# A nanobody against an Aha1-like C-terminal domain

The target is an Activator of Hsp90 ATPase homologue 1/2-like C-terminal domain-containing protein.

Target sequence: MSRTIQHTFFIPQPPEVVWEYLTDSELLSQWLMKNSFKPKLGYEFQFHTKPMPKVGFDGIVYCKVIELNKPHKLSYTWVGGMPGKKPNLDSVVTWTLKAIEGGTELYLEHAGFRGVKNLIGYLAMNSGWKKIGKRIQELIENQSHGNSAT

Starting nanobody, numbered sequentially rather than by an antibody scheme: QVQLQESGGGLVMTGGSLRLSCAVSGRTSSIHIMAWFRQAPGKEREFVSGMTLDDGDSYSADSVKDRFTISRDKTKNTVYLQMNSLKPEDTAVYYCAAVRPDSPLEALFGPEELYWGQGTQVTVSS

In silico complex, binder last:
Amino acid sequence: MSRTIQHTFFIPQPPEVVWEYLTDSELLSQWLMKNSFKPKLGYEFQFHTKPMPKVGFDGIVYCKVIELNKPHKLSYTWVGGMPGKKPNLDSVVTWTLKAIEGGTELYLEHAGFRGVKNLIGYLAMNSGWKKIGKRIQELIENQSHGNSAT
Amino acid sequence: QVQLQESGGGLVMTGGSLRLSCAVSGRTSSIHIMAWFRQAPGKEREFVSGMTLDDGDSYSADSVKDRFTISRDKTKNTVYLQMNSLKPEDTAVYYCAAVRPDSPLEALFGPEELYWGQGTQVTVSS
Repeated sequence: MSRTIQHTFFIPQPPEVVWEYLTDSELLSQWLMKNSFKPKLGYEFQFHTKPMPKVGFDGIVYCKVIELNKPHKLSYTWVGGMPGKKPNLDSVVTWTLKAIEGGTELYLEHAGFRGVKNLIGYLAMNSGWKKIGKRIQELIENQSHGNSAT
Repeated sequence: QVQLQESGGGLVMTGGSLRLSCAVSGRTSSIHIMAWFRQAPGKEREFVSGMTLDDGDSYSADSVKDRFTISRDKTKNTVYLQMNSLKPEDTAVYYCAAVRPDSPLEALFGPEELYWGQGTQVTVSS
């Protein structure tokens, strides 16, 4: 089955605040990975983490910003991490922010890989993204408590 | 250490049903994903069906998704594979597998630790 990983998270902050956690390199590193991100269309950057040799991952994700529409949509390529051979198929991570009553609906889509060959990997990655999305949700909520209006 | 023991294999006619069981023991509290794989003679081991234990989400390979169902008995630490409408192409050794991702980040790149049972033979005769 060809599958796309999709998750939706609610964050009780406006999209402009949420956007900074996706596009400021230091904020992004607090919930995802150490990175060289800059918010510029076509910019090539990397995420860095521990190598995972058992799955053929050298610890580097090669990325290129392919869509940038502040504060609504950010998309970048996601290349690396899978064992065996040079990928013929680039995956893509897309974040979409929709203002809703009380905050932001943050939508994640990770697409461009075939579920048939990597179904156990898909299940693991789907679970991982779900938990990482909870991490950004908690991070923003914890930091927003210092901004109480009185 | 996690230990997995499959049972319920056997010989069955085309169109028949079998229910495989996987008894899970040892350090079960850190298992997040259970899955079934199969290996036919001369072929690579292939994914059949899997489930996330915390929320019960599951899916199966396209070739079996209308016929096979993975499930769990929380009270017995047991995972099942219900196999209906069996075909000769389903003949294989079926393996139970457990996945223990170390962290949510590491899960993004695939399972690092995979524990396997010894397998149970399923033979579907025409």

All structures and effects on binding described here come from computational prediction, not from measurement.

## CDR3 and CDR1 at the target's helices

As long as T52N, L108W and E112P are included together, the binder is predicted to underperform the starting design. In CDR2, N52 gains a hydrogen bond to target S127. In CDR3, W108 leaves the leucine's site at target G128, W129 and I132 for L89 and M125, while P112 trades target M52 for I120. The binder sits differently, and its A107 loses a backbone hydrogen bond to target M125. The large indole may not fit the leucine's site, but this mutant cannot separate the three mutations.

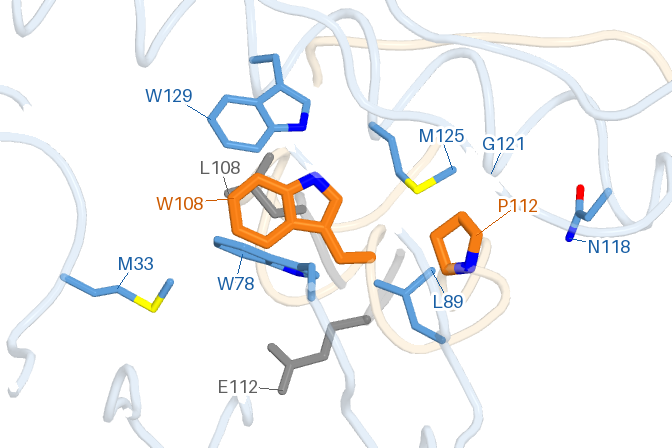
L108W and E112P near target L89, M125 and W129, with old side chains in gray, new ones in orange and target residues in blue. Here and below, any dashes link polar atoms that lie close in one sampled model; the text counts only contacts that most of the models share.

The H32F substitution in CDR1 greatly enhances predicted affinity for the target. The histidine only grazes target K131, and the phenylalanine has no consistent partner. Its neighbor I31, however, now meets target S127 and K131, while binder F37 and F47 lose target I120. The benefit may be indirect, with the nonpolar ring changing how the loop sits. H32F is carried forward.

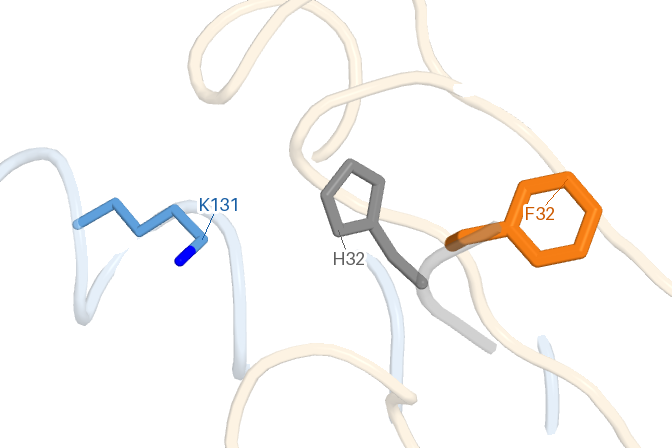
H32F beside target K131.

A107S, in CDR3, makes predicted binding weaker than in the best design so far. Like alanine, serine rests against target A124 and forms a backbone hydrogen bond with M125. Its hydroxyl finds no partner, which could carry a cost, and binder I31 loses its new contacts.

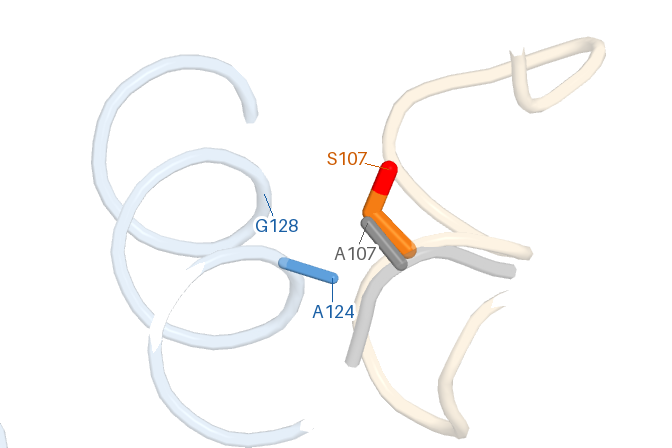
A107S with target A124 and G128.

With E112G included, the binder is expected to track the best design so far closely. This CDR3 glutamate only brushes target V55, and glycine lies just as loosely near K54 and V55, so the side chain appears to contribute little here. The I31 contacts vanish again, suggesting that they are dispensable. The mutation is not kept.

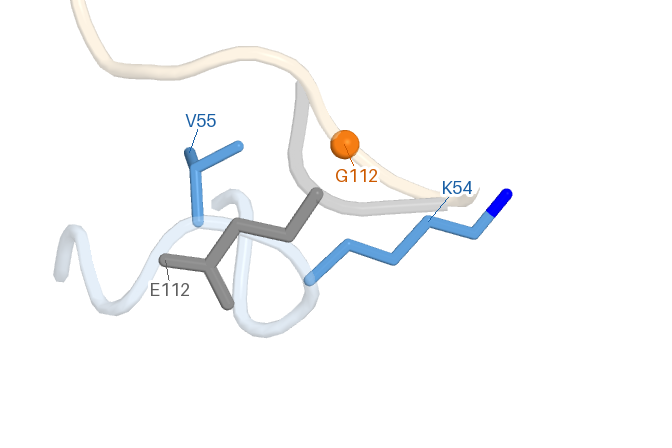
E112G near target K54 and V55, with the old binder laid onto the new pose.

## The hydrophobic surface from I120 to I132

The G50W substitution in CDR2 sharply reduces predicted affinity. Tryptophan turns a marginal approach to target L123 into a real contact, but binder I33 loses target I120. A plausible reading is that glycine leaves room for the target helix, and that filling this space disturbs the neighboring fit.

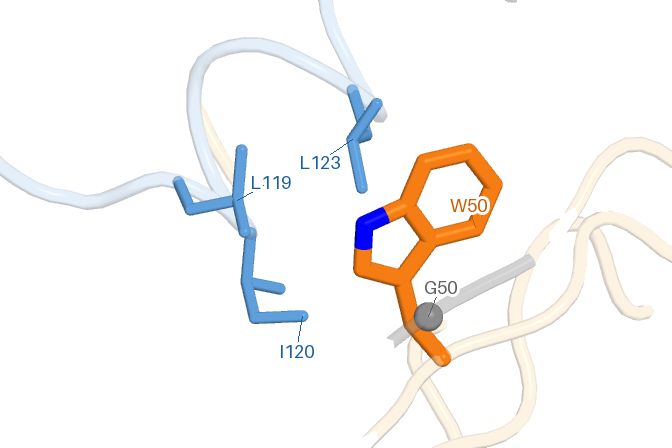
G50W facing target L119, I120 and L123.

L108A makes predicted binding much weaker. Leucine lies against target G128, W129 and I132, whereas alanine reaches only M125, and binder P104 also loses target K131. The site probably needs leucine's length and branching to cover its nonpolar surface.

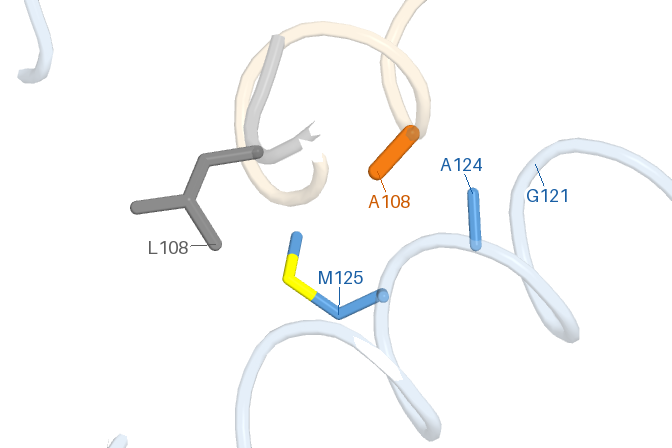
L108A near target G121, A124 and M125, with the old binder laid onto the new pose.

A binder carrying A35T, Y59N, L108T and L114S is predicted to fall far short of the best design so far. Positions 35 in CDR1 and 114 in CDR3 both give up target I120, and T108 moves from the leucine's site to target L89 and M125 as the binder reorients. In CDR2, N59 keeps the tyrosine's hydrogen bond to target R3 and adds one to the backbone of L119. That gain seems a poor exchange for the lost hydrophobic contact, though the blame cannot be divided.

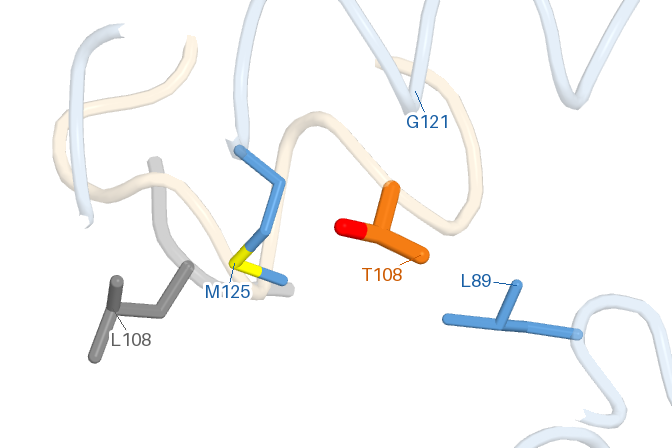
L108T near target L89, G121 and M125, with the old binder laid onto the new pose.

The L114E substitution strongly reduces modelled affinity. Leucine sits against target I120, while glutamate only skims I120 and N118, and binder Y59 loses its hydrogen bond to target R3. Giving up a hydrophobic contact may be costly in this design, without implying that leucine is always required here.

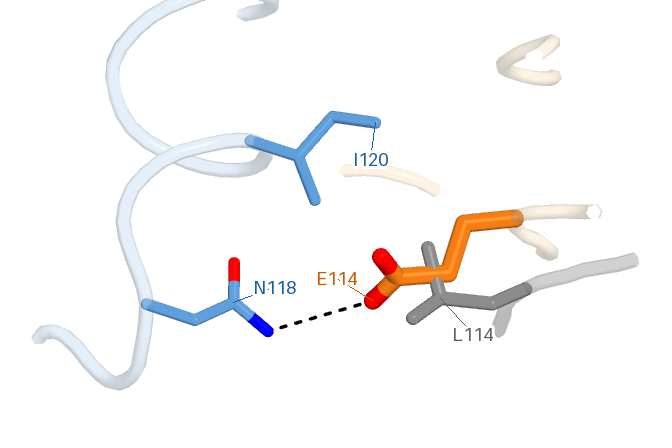
L114E beside target N118 and I120.

E113Y, in CDR3, makes predicted binding much weaker. Neither residue holds a lasting contact with the target, so local chemistry does not explain the result. The binder does settle in a different position, with its V99 leaving target I120, which points to an indirect effect.

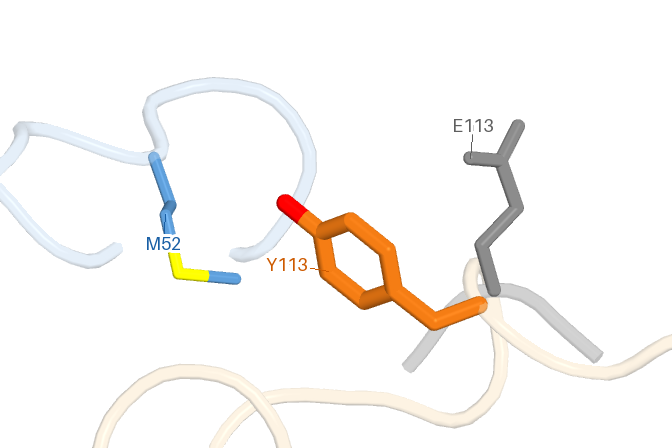
E113Y and target M52, with the old binder laid onto the new pose.

## CDR3 and the charged rim

As long as P104A is included, the binder is expected to underperform the best design so far. This CDR3 proline spans target G128, K131 and I132, but alanine retains only K131. The ring probably supplies both nonpolar surface and a backbone restraint that helps shape the loop.

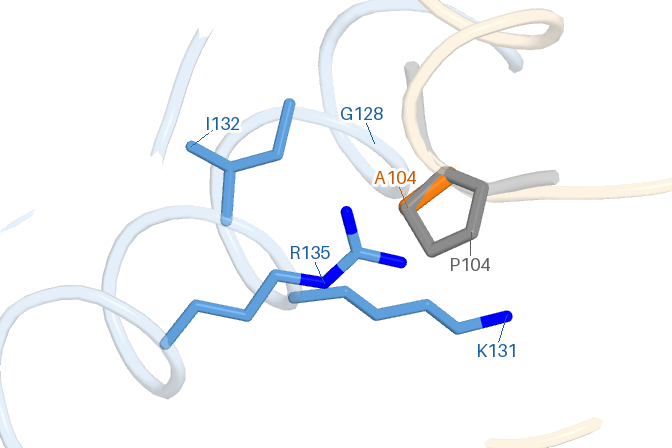
P104A against target G128, K131, I132 and R135.

Together, the T52V, A107S and G110F substitutions greatly reduce predicted affinity. V52 makes firmer contact with target L123 and S127 than threonine does, while S107 keeps the backbone hydrogen bond to M125 but loses A124. In CDR3, F110 reaches target V55 and G121, where glycine has no regular partner. The loop may need glycine's small size or flexibility, although A107S is also unfavorable alone in this background.

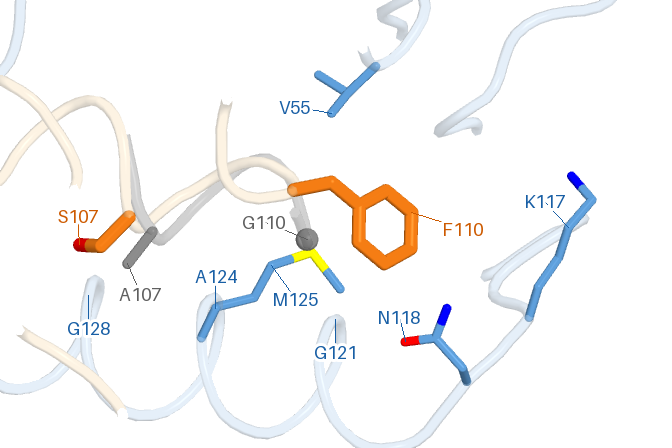
G110F and A107S with target V55, G121, A124 and M125.

L108F makes predicted binding much weaker. The ring abandons target G128, W129 and I132 and lies instead against target L89, F113, G121 and M125. Since both alanine and phenylalanine miss the original site, shape appears to matter as much as hydrophobicity.

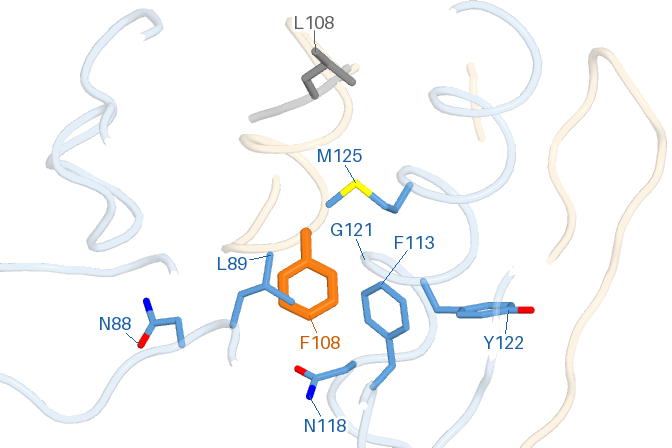
L108F among target L89, F113, G121 and M125, with the old binder laid onto the new pose.

With D57E in CDR2, the binder is predicted to trail the best design so far. Both acids form a salt bridge with target K130, and no contact is lost elsewhere. The contacts leave the drop unexplained, though a longer side chain may cost more to hold still.

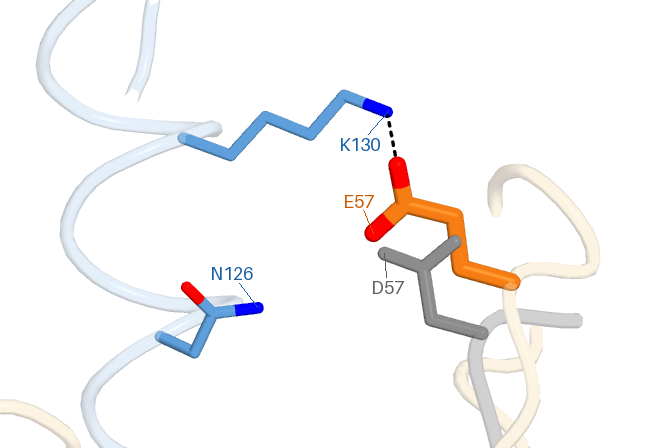
D57E near target N126 and K130.

The combined D55T, L108V and F109W substitutions severely reduce predicted affinity. No reliable bound arrangement emerges, so the new contacts are unknown. In the parent, D55 of CDR2 pairs with target K130, L108 fills its usual site, and F109 of CDR3 nestles among target M33, T49, M52, F57, V61 and W78. Removing the charge, shortening the leucine or enlarging the ring could each contribute.

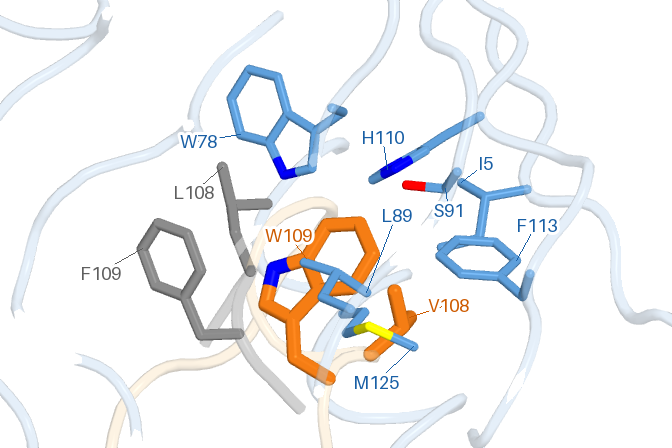
F109W and L108V near target W78, L89 and M125, with the mutant laid onto the earlier design's pose.

## CDR2 and the flanks of CDR3

T52V, L53W and L105I together make predicted binding stronger. In CDR3, leucine touches only target M33, whereas I105 also reaches L32 and I132. V52 presents a nonpolar side chain to target L123, and position 53 stays clear of the target before and after. Binder F32 now meets target A124 and S127, while binder D54 loses a salt bridge to target K131. Better hydrophobic fit is a likely explanation, but no mutation is tested alone. All three are carried forward.

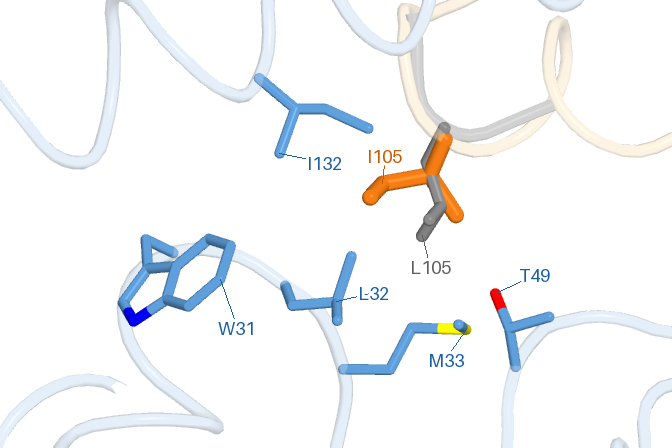
L105I with target W31, L32, M33, T49 and I132.

As long as P101K, G110F and E112G are included in CDR3, the binder is expected to perform far below the best design so far. Position 101 remains out of contact, F110 leans on target V55, and G112 gives up the glutamate's contacts with target M52 and K54. G110F has now appeared in two strongly unfavorable mutants, which makes it a suspect, but losing the proline or the glutamate may also matter.

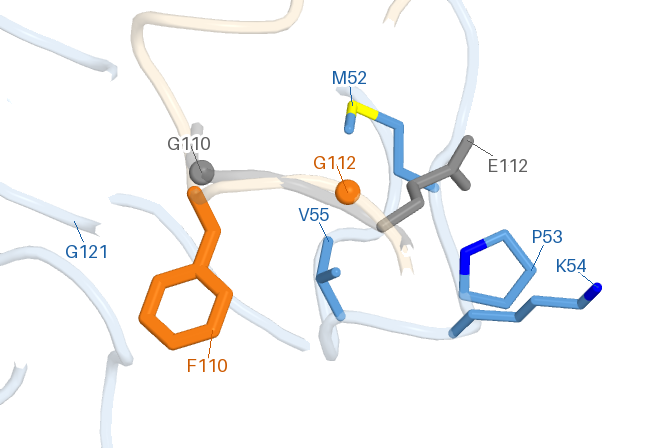
G110F and E112G near target M52, K54 and V55.

The A107S, P111V, E113V and L114D substitutions in CDR3 jointly enhance predicted affinity. V111 rests against target I120 and A124, which proline only grazes. S107 adds contact with A124 while keeping its backbone hydrogen bond, and binder L108 gains target M125. V113 forfeits a salt bridge to target K54, and D114 lets go of an already faint contact with I120.

Valine at 111 may take over the covering of I120, which would explain why an acid at 114 is tolerated now although L114E was costly. A107S, unfavorable alone earlier, may likewise depend on its neighbors or simply be outweighed. All four mutations are carried forward.

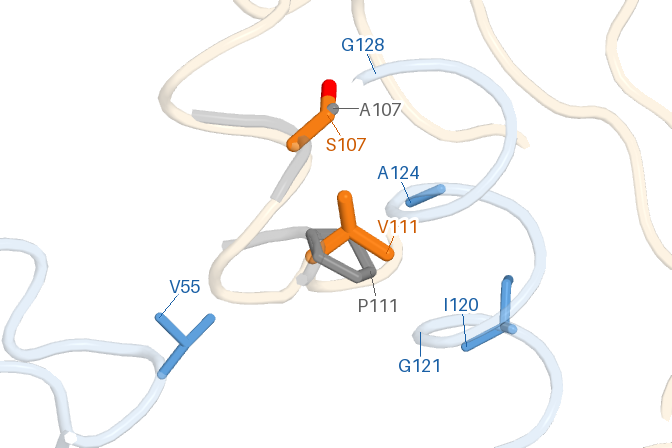
P111V and A107S with target V55, I120, G121, A124 and G128.

F32N, V52T and V111P together make predicted binding much weaker. N32 loses the ring's contacts with target A124 and S127, T52 slackens against L123, and P111 keeps A124 but not I120. Each mutation withdraws nonpolar contact from the same stretch of helix, a likely cause of the loss, though their shares are unknown. None is kept.

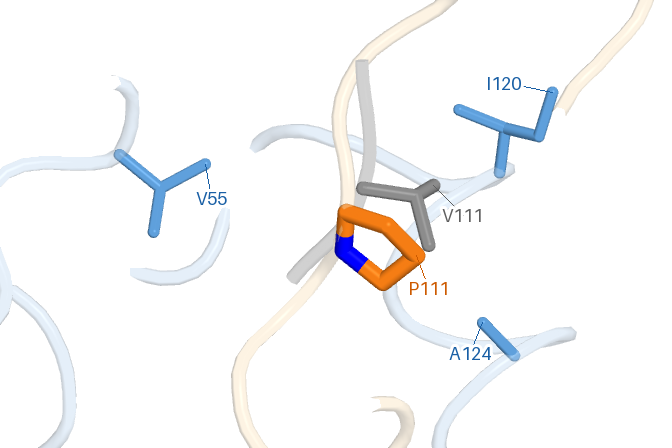
V111P near target V55, I120 and A124.

## What the target wants from a binder

The best design overall carries H32F, T52V, L53W, L105I, A107S, P111V, E113V and L114D. It has a confidently modelled interface and is predicted to bind far better than the starting nanobody.

Final sequence: QVQLQESGGGLVMTGGSLRLSCAVSGRTSSIFIMAWFRQAPGKEREFVSGMVWDDGDSYSADSVKDRFTISRDKTKNTVYLQMNSLKPEDTAVYYCAAVRPDSPIESLFGVEVDYWGQGTQVTVSS

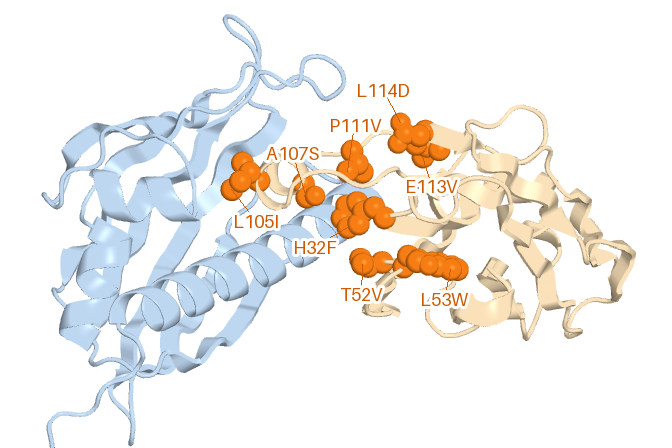
The final complex, with the target in pale blue, the binder in pale orange and side chains that differ from the start as orange spheres.

The predictions favor a closely fitted hydrophobic CDR3. Binder L108 covers target M125, G128, W129 and I132, and every mutant that replaces it fares worse. Proline at 104 is preferred to alanine, and residue 107 supplies a backbone hydrogen bond to target M125. Binder F109 occupies the pocket around target M33, F57 and W78, with I105 nearby against L32 and I132, although neither position is tested alone.

They also favor nonpolar side chains along target I120, L123 and A124, supplied by binder F32, I33, F37, F47, V52, Y59 and V111. Of these, F32 has the clearest individual support. At the rim, binder D55 and D57 pair with target K130, and binder E106 with target K50. Aspartate is preferred to glutamate at 57.

The mutations to avoid, by these predictions, are a smaller or aromatic residue at binder position 108, tryptophan at 50, tyrosine at 113 and, less certainly, phenylalanine at 110. Leucine at 114 seems dispensable only when other residues cover target I120. An added contact helps little if it displaces those that already fit.